The binder covered a face of the DUF3127 domain-containing protein built mostly from strands, where tryptophan, tyrosine and phenylalanine rings lay among polar and charged side chains. It was a 94-residue minibinder whose second helix ran across this face, with its first and third helices touching either side.

Target sequence: MSCELTGKLIEKLQPVSGESKNGKWEKQEFIIETNDQYPKKICISLWNDKVSILGNYAVGDKVKISVNVASREYNGRWFTDVTAWRIEKEADEGMNLPPVDDLPPDEMSGEDDLPF

Starting binder sequence: SGFAKDLIREVAEQVEELAQEVQQYGDQYSDDEIEYAFYNIVNFLKHAAADGARTQRDRAVLQEVIDIMGLQNDFSPRALRALRRELLRIARNA

This is the structural model for those sequences.
């Protein structure tokens, strides 16, 4: 029923929503790029209370995503969907450097220009 | 029309299939896994409706089904079968 995908978060799409007499639903899709010799883009959806999870991640983050993948045939066509139920940040192994403070916006130089 | 009726009946069948899987094997899945298998049915409905609906009437009735299903929050076999009955009622009147 489930599997895991890994990749870099490259885009968050606009949320969509709808209503019924019992409330509102929300869905948000996002795109990851796989870390392969030939990277592929995968569109993945989050629903309802899981949409807020995406707010914990920034474009560029490496993520591991638990998904349900299913295909359904209708009228001679196959429709495949990927729906996420868990997102985890994939750790950058071995890196534990403190954040480097940014220079002011009128930067005279980057970090490369300043001796430590 | 026939397209909306047929698509809603297909979706109702997929909801029943999930209900059977939860009833028979539900202790092997987390609640999240069951919920997101359900959302894949809703995603299928959205894609198939976008691909095939040709009239405003079909789009409206299919959107009603999408809205009902998007708000499902109980994925027990009993709740899924209640949803199935509602979907079949909508299909009959579409």
């Amino acid at each position: 029923m489930s599997c895991e995908l890994t990749g870099k978060l490259i885009e968050k799409l606009q949320p969509v929503s709808g209503e019924s007499k019992n409330g509102k639903w929300e869905k948000q899709e996002f795109i990851i790029e796989t870390n392969d010799q030939y990277p592929k883009k995968i569109c993945i959806s989050l629903w309802n209370d899981k949409v807020s999870i995406l707010g914990n991640y920034a474009v560029g983050d490496k993520v591991k995503i638990s998904v349900n993948v299913a295909s359904r045939e209708y009228n001679g066509r196959w429709f495949t969907d990927v729906t996420a139920w868990r997102i985890e940040k994939e750790a950058d192994e071995g890196m534990n450097l403190p954040p480097v403070d940014d220079l002011p916006p009128d930067e005279m130089s980057g970090e490369d220009d300043l001796p430590f | 029309s026939g397209f909306a009726k047929d698509l809603i009946r297909e979706v109702a069948e997929q909801v029943e299939e999930l209900a059977q899987e939860v009833q028979q094997y539900g202790d092997q899945y987390s609640d999240d896994e069951i919920e997101y298998a359900f959302y894949n049915i809703v995603n299928f409905l959205k894609h198939a409706a976008a691909d095939g609906a040709r009239t405003q009437r079909d789009r409206a009735v299919l959107q009603e089904v999408i809205d009902i299903m998007g708000l499902q929050n109980d994925f027990s076999p009993r709740a899924l079968r209640a949803l199935r009955r509602e979907l079949l009622r909508i299909a009959r009147n579409a």

All structures and binding outcomes described here came from computation, and none was measured. Each trial made one edit to the parent, meaning the best design up to that point, and was compared with it.

## Trial 1: position 51

Changing D to F at position 51, in helix 2, was predicted to weaken binding. In the parent, D51 formed a salt bridge with target R77 and rested against target F79. The variant could not be placed reliably on the target, but a ring that cannot pair with arginine's charge was plausibly a poor trade. D51 stayed.

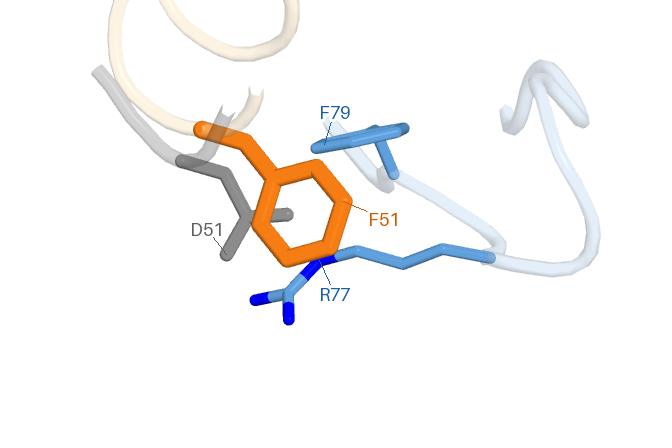
D to F at binder position 51, with the old side chain in gray, the new one in orange, and target R77 and F79 in blue. Dashes in these pictures mark polar contacts in a single prediction; the text counts only contacts that most of the models share.

## Trial 2: position 44

F to L at position 44, also in helix 2, was expected to hurt badly. F44 lay against target R72, Y74 and F79, and its backbone hydrogen-bonded to target D81. No dependable binding arrangement emerged for the variant. Leucine, although hydrophobic, probably could not replace a broad, flat ring among these neighbors, and F44 was retained.

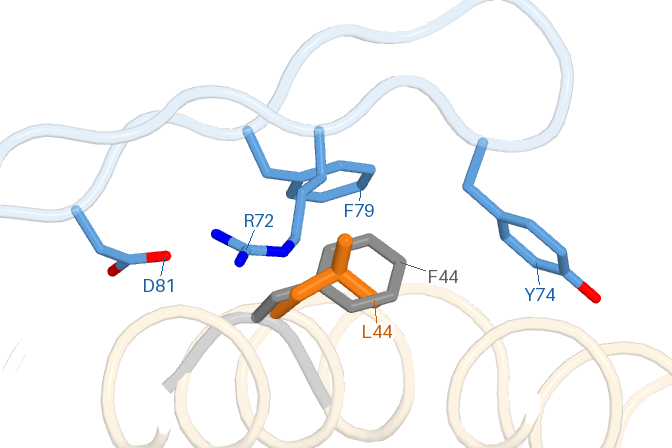
F to L at binder position 44, with the variant overlaid on the parent's pose beside target R72, Y74, F79 and D81.

## Trial 3: position 71

Predicted affinity rose with L to A at position 71, in helix 3. Leucine had touched target S20, N22, G23, K24 and W25, whereas alanine met only G23. Binder E33 also lost contact with target W85, and binder Y36 with target W47. These losses did not explain the gain, though a small residue may have fitted more easily beside the target's turn. This variant became the parent.

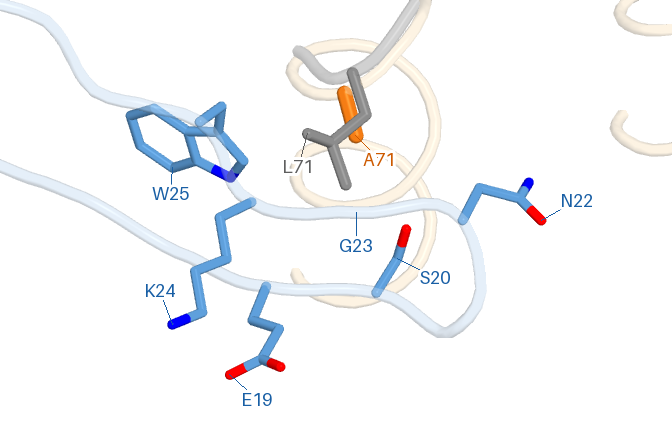
L to A at binder position 71, shown with target E19, S20, N22, G23, K24 and W25.

## Trial 4: position 67

D to L at position 67, in helix 3, was predicted to be very damaging and was dropped. D67 hydrogen-bonded to target W25 and touched target E19. Leucine's side chain cannot accept a hydrogen bond from the tryptophan NH, which may have been the cost, although the variant's placement was too uncertain to tell.

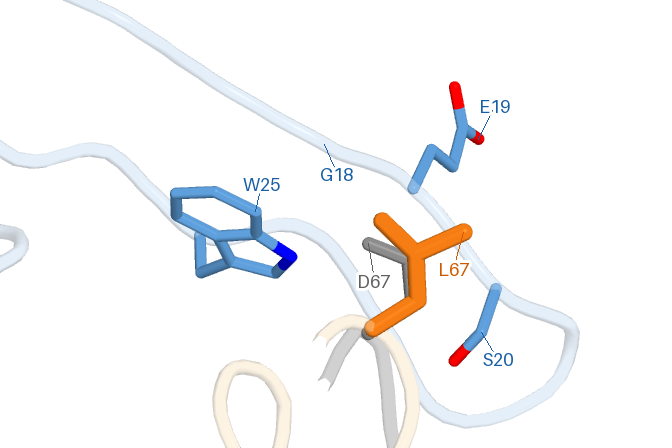
D to L at binder position 67, shown with target G18, E19, S20 and W25.

## Trial 5: position 36

The helix 2 edit Y to F at position 36 was predicted to be tolerated, with little change. Phenylalanine kept tyrosine's contacts with target T83 and W85 and added target N68, while binder N40 and N43 each lost a hydrogen bond. The hydroxyl appeared dispensable, but removing it offered no advantage, so the parent stood.

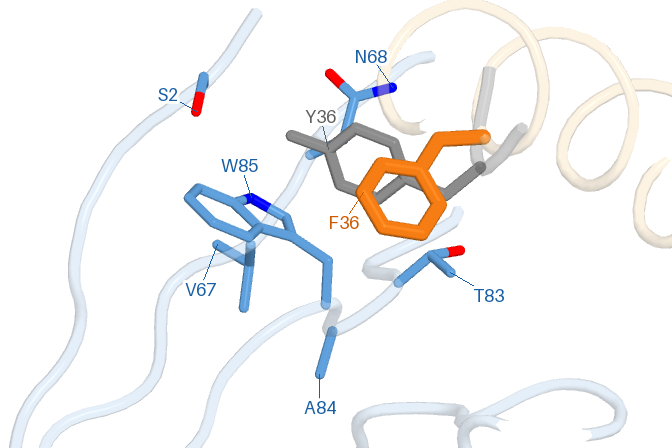
Y to F at binder position 36, among target residues including N68, T83 and W85.

## Trial 6: position 33

With E to Q at position 33, early in helix 2, predicted affinity fell sharply. E33 only grazed target S2 in this parent, and the variant gave no trustworthy model of the complex. The edit removed a charge while preserving size, but so faint a contact did not explain so large an effect. E33 remained.

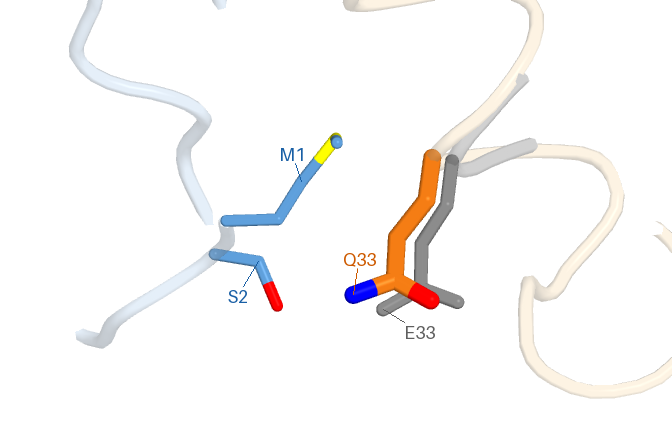
E to Q at binder position 33, with the variant overlaid on the parent's pose near target M1 and S2.

## Trial 7: position 46

K to M at position 46, in helix 2, was expected to help. Methionine preserved lysine's contact with target W47 and also reached target K27, while binder N40 gained contacts with target D81 and the backbone of N68. An uncharged, flexible side chain probably suited the tryptophan and avoided placing a positive charge near K27. The new parent carried both M46 and A71.

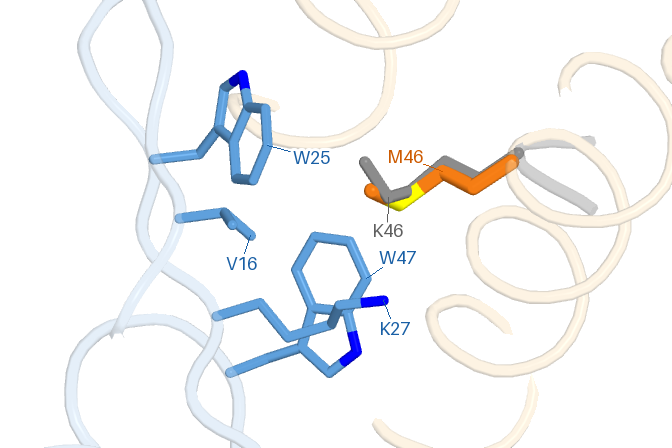
K to M at binder position 46, shown with target V16, W25, K27 and W47.

## Trial 8: position 71

A to E at position 71 was predicted to weaken binding greatly. Glutamate touched target N22 as well as G23, but formed no salt bridge or hydrogen bond to offset bringing a charge into the interface. Since leucine had also ranked below alanine, the site seemed to prefer a small residue. A71 was kept.

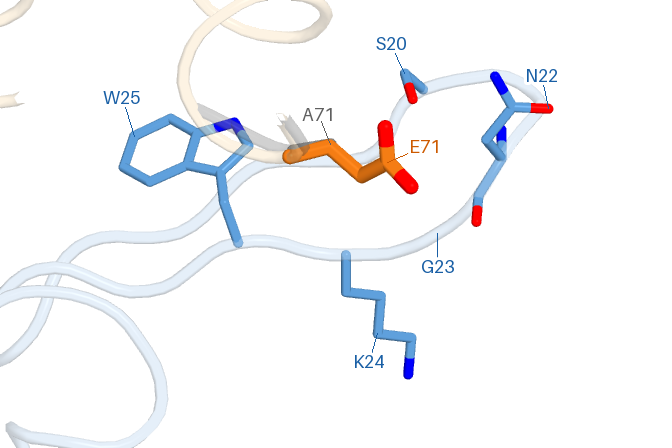
A to E at binder position 71, shown with target S20, N22, G23, K24 and W25.

## Trial 9: position 43

N to R at position 43, midway along helix 2, was predicted to be highly damaging. N43 hydrogen-bonded to target K27, S45 and T83 and sat against W47 and D81. Arginine made salt bridges with target E29 and D81, but gave up those hydrogen bonds and brought its charge close to K27. The new ion pairs apparently could not replace a compact polar network, and N43 stayed.

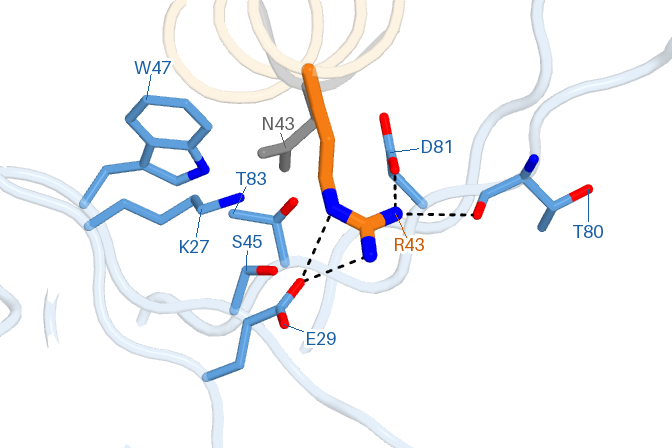
N to R at binder position 43, among target residues including K27, E29, S45, W47, D81 and T83.

## Trial 10: position 70

Predicted affinity fell with G to S at position 70, in helix 3, so glycine was retained. Serine kept the backbone hydrogen bond to target N48 and added contacts with target W25 and W47. The contacts offered no clear cause, though a hydroxyl may have been unwelcome so close to these rings.

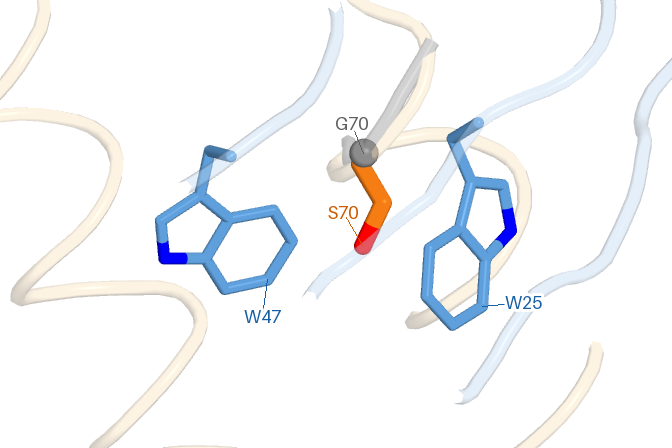
G to S at binder position 70, shown with target W25 and W47.

## Trial 11: position 40

N to L at position 40, in helix 2, was expected to hurt. N40 hydrogen-bonded to target T83 and to both the backbone and side chain of target N68. Leucine merely leaned on target A70 and D81, and binder N43 lost its bond to target S45. Similar size was apparently not enough without the amide, and the edit was set aside.

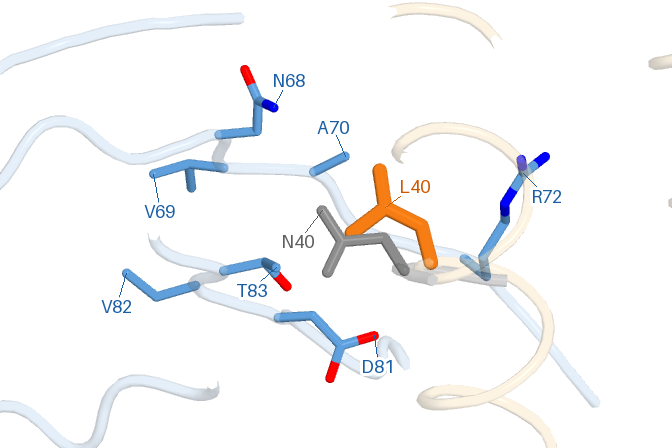
N to L at binder position 40, among target residues including N68, A70, D81 and T83.

## Trial 12: position 63

Q to A at position 63, in helix 3, left predicted affinity about the same. Glutamine had only brushed target W25, and alanine made no consistent contact. Although some contacts shifted elsewhere, this peripheral side chain seemed to contribute little. The parent was unchanged.

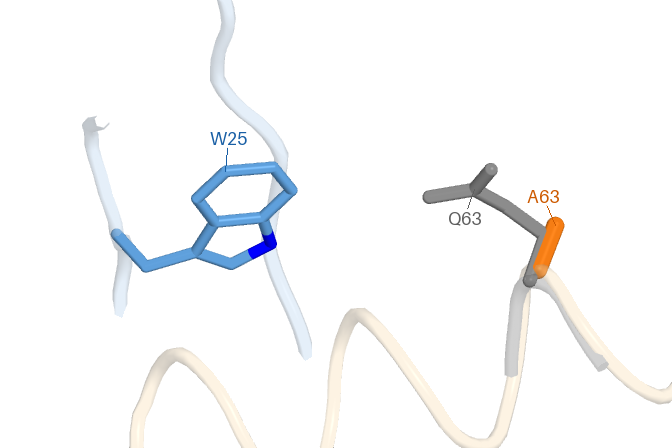
Q to A at binder position 63, shown with target W25.

## Trial 13: position 3

In helix 1, F to L at position 3 was predicted to be tolerated, with no gain to carry forward. F3 rested on target Y74, which leucine scarcely reached. This ring thus appeared less important than binder F44, which met the same tyrosine, perhaps because binder L7 and E10 also covered Y74.

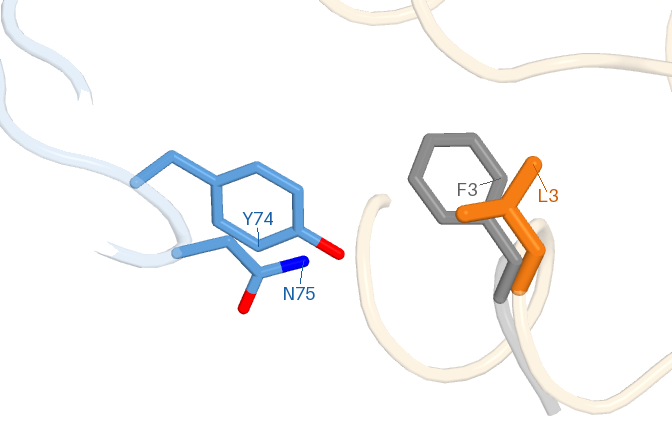
F to L at binder position 3, shown with target Y74 and N75.

## Trial 14: position 6

D to Y at position 6, in helix 1, was predicted to weaken binding. Tyrosine settled against target Y74, which aspartate had hardly touched, but binder L7 lost its backbone hydrogen bond to Y74 and binder E10 lost its contact there. The added ring may have displaced more useful interactions. D6 remained.

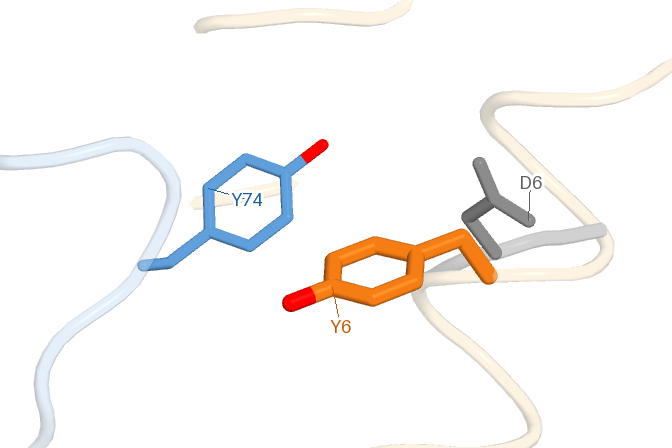
D to Y at binder position 6, shown with target Y74.

## Trial 15: position 33

E to T at position 33 was expected to make little difference and was not adopted. Glutamate's hydrogen bond to target S2 disappeared, and threonine found no lasting partner. Binder N40 meanwhile traded its bonds to target N68 for bonds to R72 and the backbone of A70. Because threonine is also neutral, charge loss alone seemed unlikely to explain the glutamine result, although the parents differed.

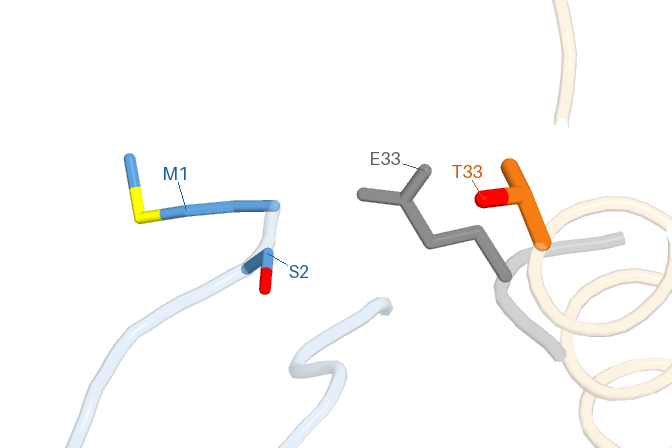
E to T at binder position 33, shown with target M1 and S2.

## Trial 16: position 36

Y to A at position 36 was predicted to strengthen binding greatly. Alanine still touched target T83 and W85. Binder D32 gained contact with target K50, binder E35 formed a salt bridge with it, and binder N40 added a hydrogen bond to the backbone of target D81. Since phenylalanine had changed little, removing the ring's bulk probably let helix 2 seat better. The edit was kept.

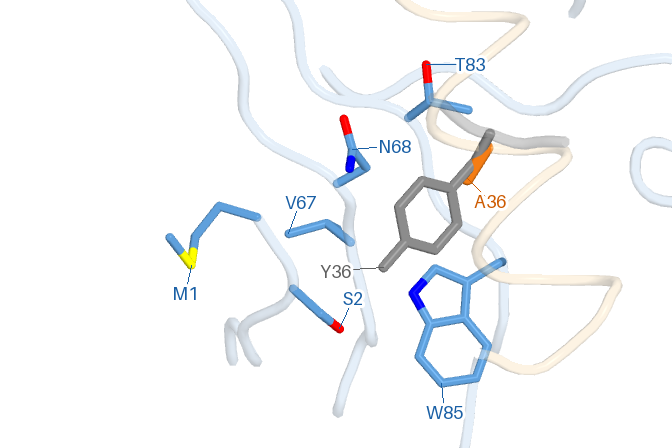
Y to A at binder position 36, among target residues including N68, T83 and W85.

## What the predictions favored

The best design combined Y to A at position 36, K to M at position 46 and L to A at position 71. It had a confidently modelled interface and ranked far above the start in predicted binding.

Final binder sequence: SGFAKDLIREVAEQVEELAQEVQQYGDQYSDDEIEAAFYNIVNFLMHAAADGARTQRDRAVLQEVIDIMGAQNDFSPRALRALRRELLRIARNA

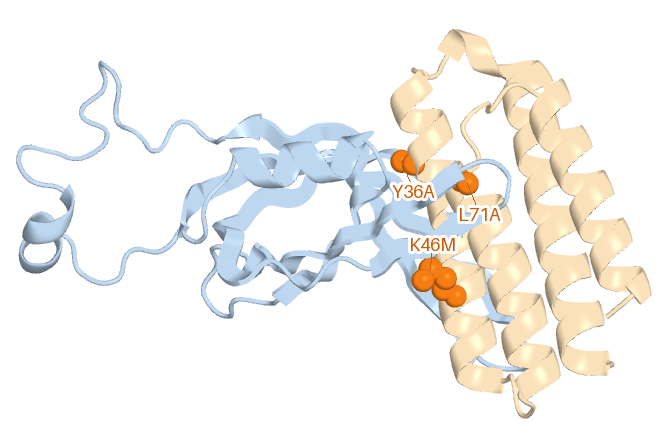
The whole final complex, with the target in pale blue, the binder in pale orange and the side chains that differ from the start as orange spheres.

The predictions favored an interface carried by helix 2, with compact amides at binder N40 and N43 bonding to the target's strands around K27, S45, N68 and T83. Beside these, they favored an aromatic ring at binder position 44 against target R72, Y74 and F79, an acid at 51 facing target R77, and an uncharged, hydrophobic chain at 46 by target W47. On helix 3, the preferred residue at 67 was aspartate, a hydrogen-bond partner for target W25.

Small residues fared best at binder positions 36, 70 and 71, while positions 3 and 63 tolerated the smaller side chains tried and position 33 gave mixed results. The predictions argued against hydrophobic replacements for binder N40, D51 or D67, against long charged residues at 43 or 71, and against adding bulk simply to touch more of the target.